# Substitutions in an antibody Fv against a DUF2158 domain-containing protein

The target was a DUF2158 domain-containing protein from Comamonadaceae: MTSTTQIDARIAGDVAFRAGDGPQLKIPKGNCQVLMADDSVVLTWTDQGQSLTAAIPKLEFDRYIQDGAIVLGRG

The starting Fv, numbered sequentially along each chain, was: VH: EVQLVQSGAEVKKPGESLKISCKGSGYTFTDYGIGWVRQMPGKGLEWMGLIDLEDSFTEYSPSFQGQVTISADKSITTAYLQWSSLKASDTAMYYCARVTSRRPRRLDSWGQGTLVTVSS VL: DIVMTQTPLSSPVTLGQPASISCRSSQSYNPFLIRSFLSWLQQRPGQPPRLLIYEASKRASGVPDRFSGSGAGTDFTLKISRVEAEDVGVYYCMQTLVVPFTFGGGTKVEIK

All structures here were computed, so every effect on binding is a prediction and not a measurement.

Round 1. Light-chain F37S, in CDR-L1, weakened predicted binding relative to the starting design, which served as the first template. The phenylalanine had rested against I65 and Q66 on a target helix, whereas the serine variant could not be placed reliably. A small polar side chain probably could not replace the ring's cover of the nonpolar isoleucine.

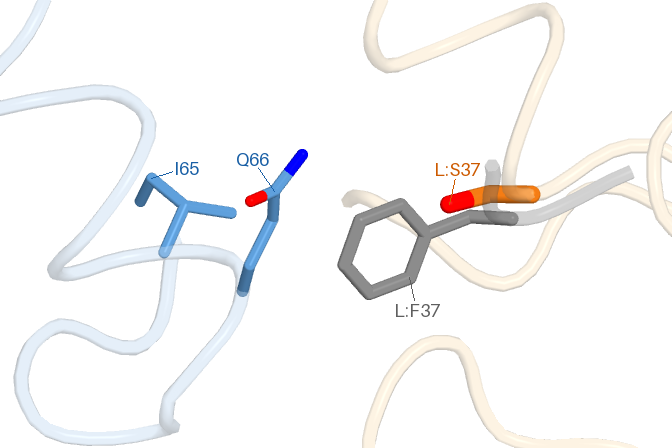
Light-chain F37S beside target I65 and Q66, with the old side chain gray, the new one orange and the target residues blue. Here and below, any dashes link polar atoms that lie close in one sampled model; the text counts only contacts that most of the models share.

Round 2. Light-chain L97D, in CDR-L3, was predicted to be strongly deleterious. The leucine had packed against L72 on a target strand, and with aspartate no dependable binding arrangement emerged. Moving a carboxylate out of water and against a hydrocarbon side chain is costly, which plausibly explained the loss.

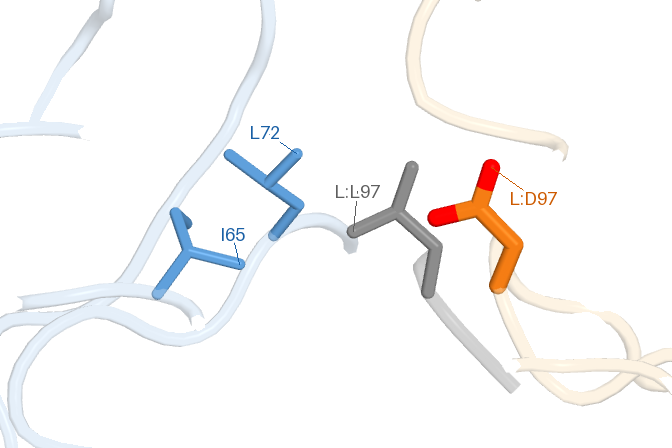
Light-chain L97D with target I65 and L72.

Round 3. Light-chain F37G made predicted binding much weaker. Glycine removed the whole side chain that had lain against target I65 and Q66, and the variant's position on the target was uncertain. Together with the serine result, this suggested a need for nonpolar bulk here, although glycine may also have loosened the loop.

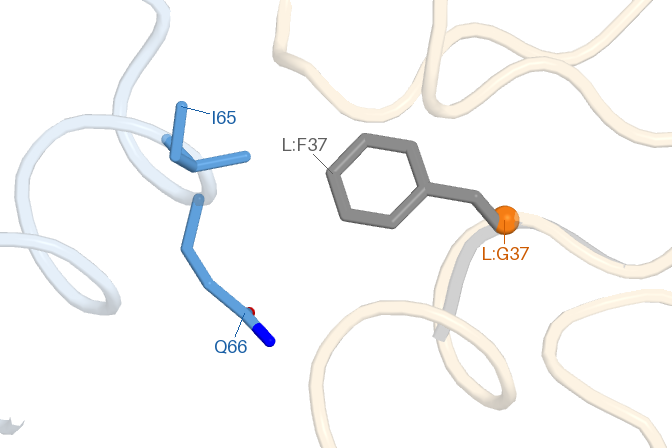
Light-chain F37G, laid onto the template's pose, with target I65 and Q66.

Round 4. Light-chain V99G, in CDR-L3, was predicted to be neutral and was not kept. The valine had formed backbone-to-backbone hydrogen bonds with target L72 and R74 while packing against G73 and R74. Glycine lost the packing but retained the bonds, which need no side chain, and heavy-chain E59 gained contact with target G75. The preserved backbone pairing may have been enough in this setting.

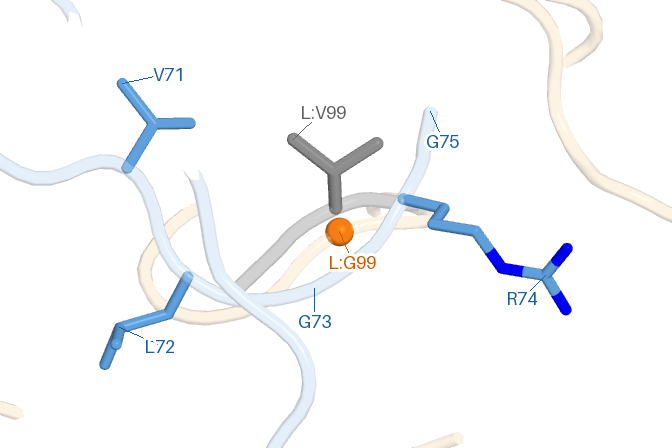
Light-chain V99G along the target segment from V71 to G75.

Round 5. With light-chain L33F, in CDR-L1, predicted binding was weaker. The leucine had sat against target I65 and Q66, but the phenylalanine variant gave no trustworthy pose. Both residues are hydrophobic, so the likelier difficulty was fitting a larger, rigid ring against the helix.

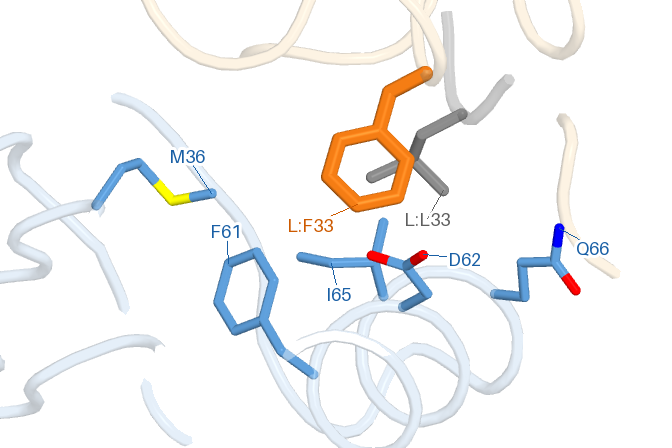
Light-chain L33F among target M36, F61, D62, I65 and Q66.

Round 6. Light-chain L33V was predicted to be deleterious as well. Its placement was again uncertain, but the shorter, beta-branched valine may have failed to reach target I65 and Q66 as leucine had. With both a larger and a smaller residue faring worse, the position appeared to depend on shape as well as hydrophobicity.

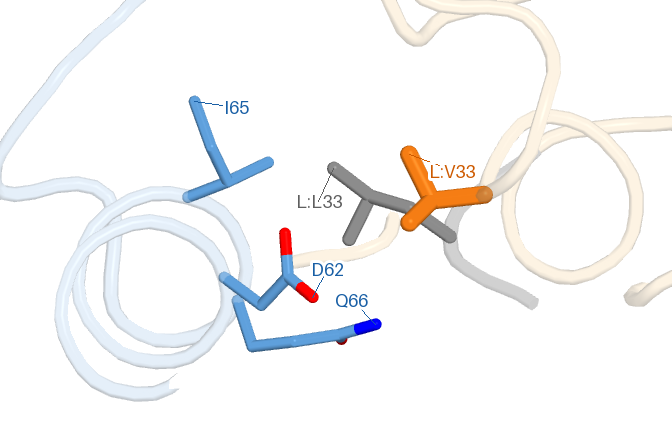
Light-chain L33V with target D62, I65 and Q66.

Round 7. Heavy-chain R102W, in CDR-H3, gave weaker predicted binding. The arginine had only grazed target D67, and the tryptophan variant had no well-defined pose. Losing a positive charge near that aspartate, or crowding the loop, could have mattered, but so slight a contact did not settle the cause.

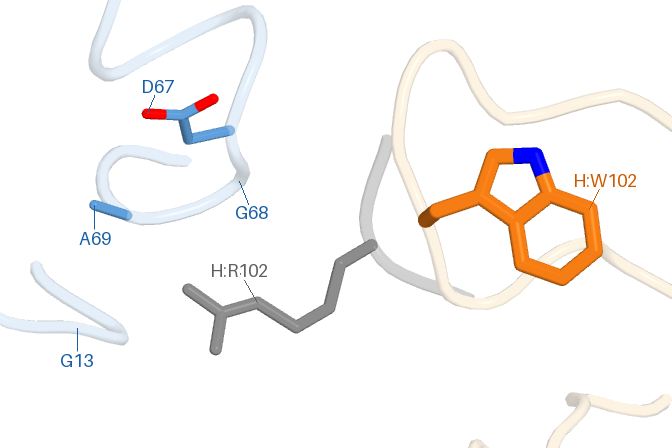
Heavy-chain R102W, laid onto the template's pose, with target G13, D67, G68 and A69.

Round 8. Heavy-chain R103P left predicted binding about the same, and the template was retained. In this CDR-H3 position, arginine had leaned on target Q66, while proline met the neighboring D67 and G68. One patch of packing apparently compensated for the other, suggesting that the positive charge was dispensable.

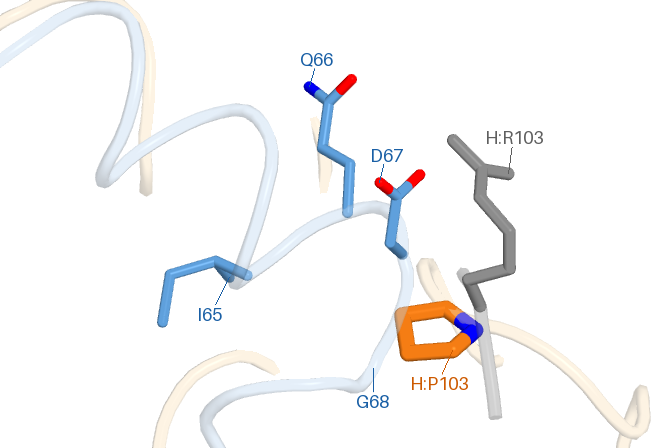
Heavy-chain R103P beside target I65, Q66, D67 and G68.

Round 9. Light-chain N30R, in CDR-L1, was predicted to be neutral and was set aside. The asparagine had hydrogen-bonded to target D62. Arginine formed a salt bridge with that residue and packed against target M36 and K58, but it also brought its positive charge close to that of K58. The repulsion may have offset the added attraction.

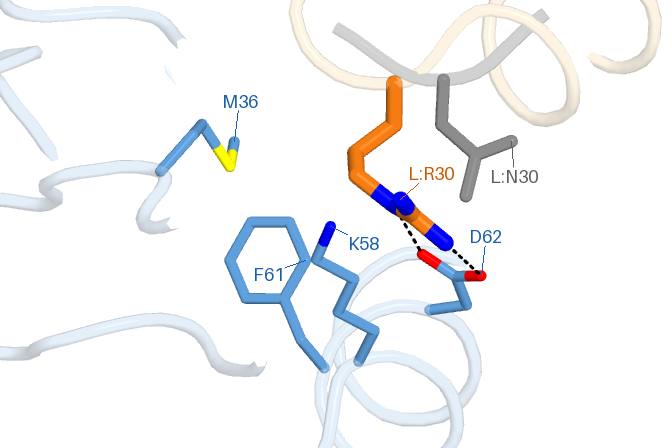
Light-chain N30R among target M36, K58, F61 and D62.

Round 10. Predicted binding was much weaker with light-chain L97F. Where leucine had fitted against target L72, phenylalanine yielded no convincing complex. Read alongside the aspartate result, this implied that the site needed a nonpolar residue of suitable size, and that an aromatic ring was too bulky or differently shaped.

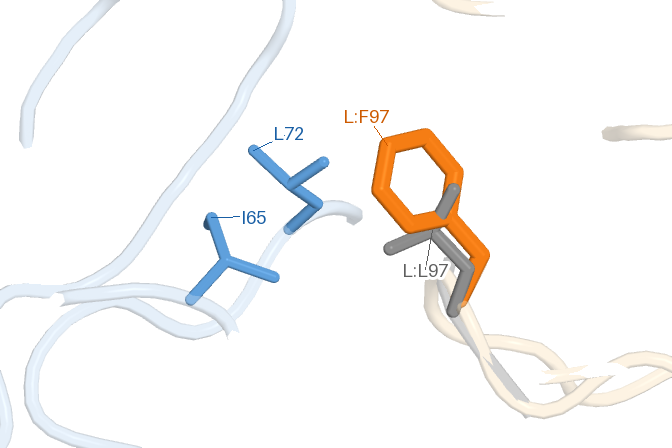
Light-chain L97F, laid onto the template's pose, with target I65 and L72.

Round 11. Light-chain S36L, in CDR-L1, made predicted binding much stronger, and this variant became the template. The serine's hydrogen bond to target Q66 gave way to leucine packing against the same residue. Elsewhere, heavy-chain Y60 gained a backbone-to-backbone hydrogen bond with target G75. Glutamine has nonpolar methylene groups behind its polar tip, and covering them may have been worth more than a hydrogen bond for which water could compete.

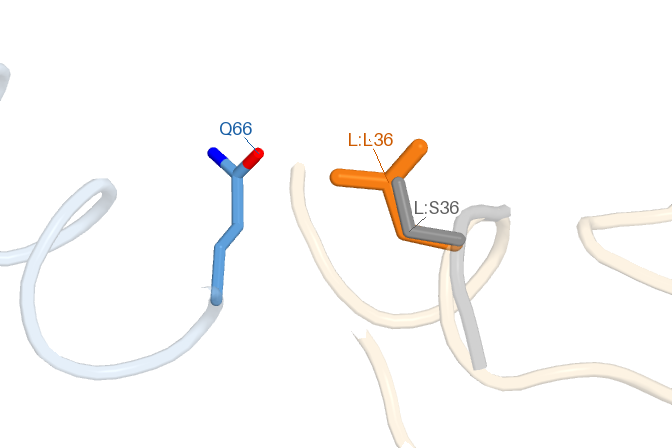
Light-chain S36L with target Q66.

Round 12. Heavy-chain F57P, in CDR-H2, was predicted to be highly deleterious against the new template. The phenylalanine had lain against R10 on a target strand, and the proline variant could not be positioned with confidence. Aromatic rings pack well against arginine's flat guanidinium group, so losing that surface, perhaps along with a distorted backbone, was a likely cause.

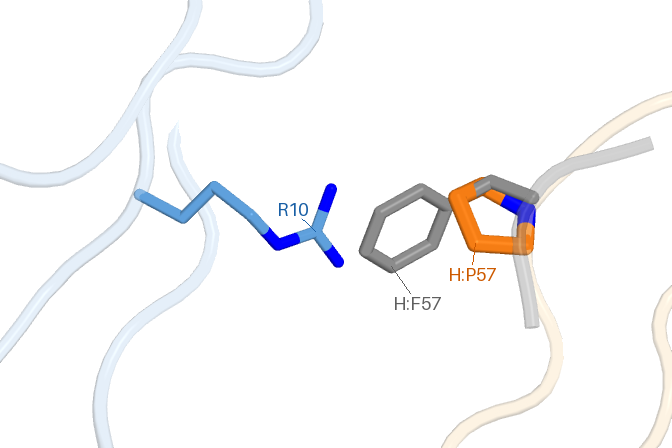
Heavy-chain F57P with target R10.

Round 13. Light-chain V99P sharply weakened predicted binding. The valine had paired its backbone with target L72 and R74 and packed against G73 and R74, whereas proline left the pose unresolved. Unlike glycine, proline has no backbone amide hydrogen to donate and restricts the chain's conformation, so it probably disrupted that pairing.

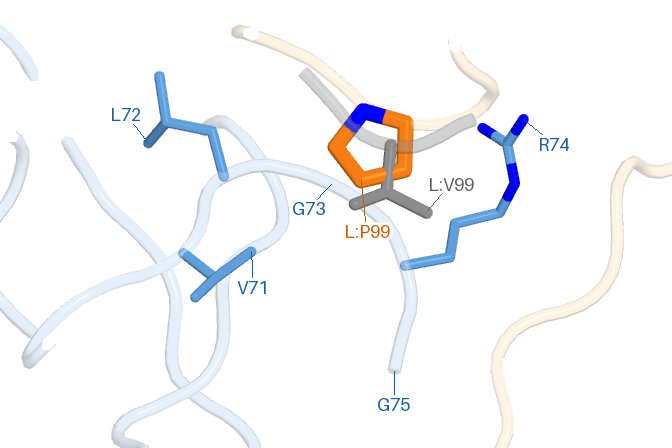
Light-chain V99P along target V71 to G75.

Round 14. Light-chain V99A also gave much weaker predicted binding. Alanine kept the backbone bond to target L72 and the packing against G73, but lost both kinds of contact with R74. The salt bridge from heavy-chain E59 to target R10 and the bond from heavy-chain Y60 to target G75 disappeared too. Size alone could not explain this, since glycine had been tolerated, albeit on the earlier template. The difference may have been that glycine preserved the backbone bond to target R74.

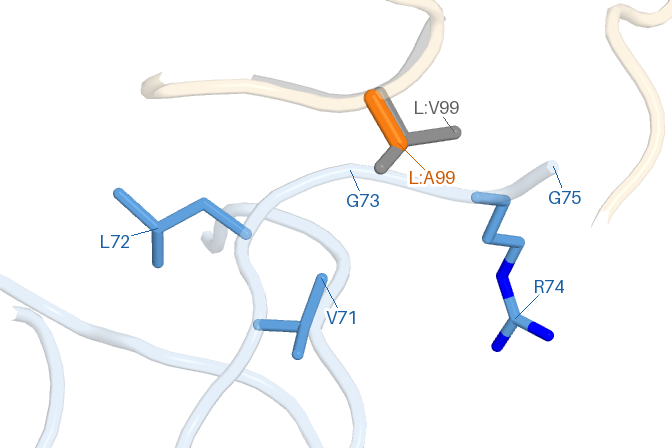
Light-chain V99A along target V71 to G75.

Round 15. Heavy-chain S101L, in CDR-H3, was predicted to be beneficial and joined light-chain S36L in the template. The serine had made no consistent target contact, and leucine only brushed target D67 and G68. Meanwhile, heavy-chain E59 lost its salt bridge to target R10, and heavy-chain Y60 its backbone bond to target G75. These contacts did not account for the gain, though leucine might have helped shape the loop.

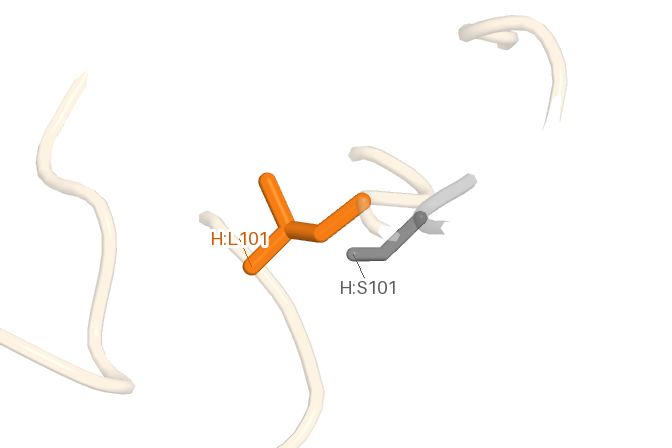
Heavy-chain S101L, with no target residue close enough to be drawn.

Round 16. Light-chain L97D, repeated on the updated template, again made predicted binding much weaker. Leucine's packing against target L72 dwindled to glancing contact between the aspartate and target I65 and L72. Light-chain L33 gained contact with target Q66, while heavy-chain P104 lost it. This supported the inference that a charged group suited the nonpolar patch poorly.

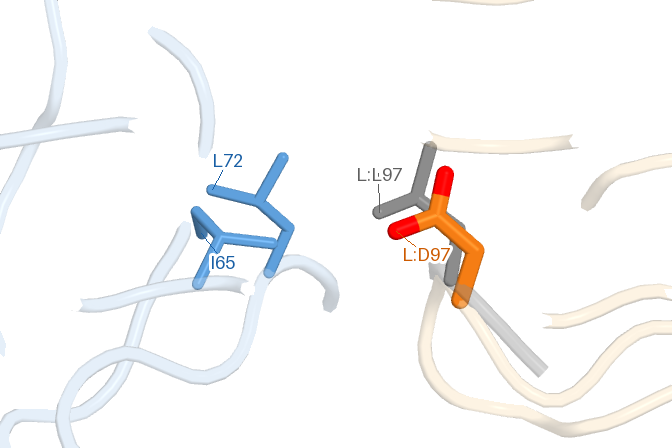
Light-chain L97D beside target I65 and L72.

Round 17. Heavy-chain L101N was predicted to be strongly deleterious, so leucine stayed. Its faint touch on target D67 and G68 vanished with asparagine, and heavy-chain E59 traded its packing against target G75 for the salt bridge to R10. Direct contacts again explained little. Leucine had outperformed both serine and the similarly sized asparagine, hinting that nonpolar character mattered here.

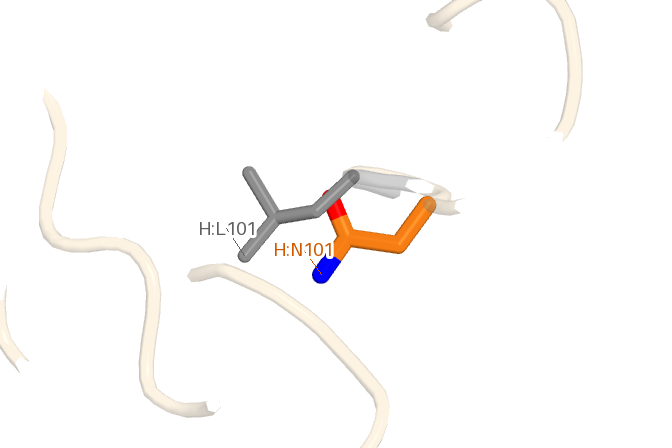
Heavy-chain L101N, with no target residue near enough to be shown.

Round 18. Light-chain V98F, in CDR-L3, left predicted binding essentially unchanged and was not adopted. Phenylalanine kept the valine's contact with target L72 and also reached target I7. However, heavy-chain E59 lost its packing against target G75, and light-chain V99 its packing against target G73. The gain and losses may have roughly cancelled.

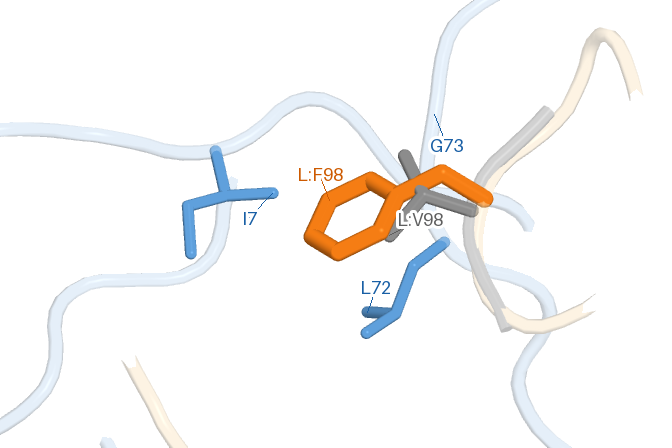
Light-chain V98F with target I7, L72 and G73.

The best design overall was light-chain S36L + heavy-chain S101L, whose predicted binding was much stronger than the starting design's and whose interface was modeled with confidence. Its sequence was: VH: EVQLVQSGAEVKKPGESLKISCKGSGYTFTDYGIGWVRQMPGKGLEWMGLIDLEDSFTEYSPSFQGQVTISADKSITTAYLQWSSLKASDTAMYYCARVTLRRPRRLDSWGQGTLVTVSS VL: DIVMTQTPLSSPVTLGQPASISCRSSQSYNPFLIRLFLSWLQQRPGQPPRLLIYEASKRASGVPDRFSGSGAGTDFTLKISRVEAEDVGVYYCMQTLVVPFTFGGGTKVEIK

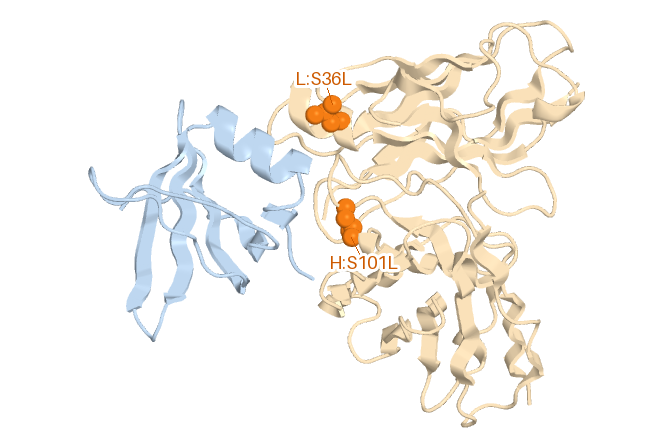
The whole final complex, with the target pale blue, the binder pale orange and the side chains that differ from the start as orange spheres.

Overall, the predictions favored well-fitted nonpolar side chains against the target helix at I65 and Q66 and the strand at L72. Light-chain L33, L36 and F37 covered the helix, joined by heavy-chain P104, while light-chain L97 and V98 met the strand. Leucine was preferred to the alternatives tried at light-chain positions 33, 36 and 97, and phenylalanine at 37. The models also favored heavy-chain F57 against target R10, leucine at heavy-chain 101 despite its scant contact, and a residue at light-chain 99 that preserved backbone pairing with both target L72 and R74. Light-chain Y29 lay against target I7 but was never varied.

The predictions argued against shrinking light-chain F37, resizing light-chain L33, placing aspartate or an aromatic ring at light-chain 97, and using alanine or proline at light-chain 99. In the heavy chain, they disfavored proline at 57, small polar residues at 101 and tryptophan at 102. Light-chain 30 and 98 and heavy-chain 103 each tolerated the replacement tried. Added salt bridges were no sure route to stronger predicted binding, and both retained substitutions exchanged a serine for a leucine.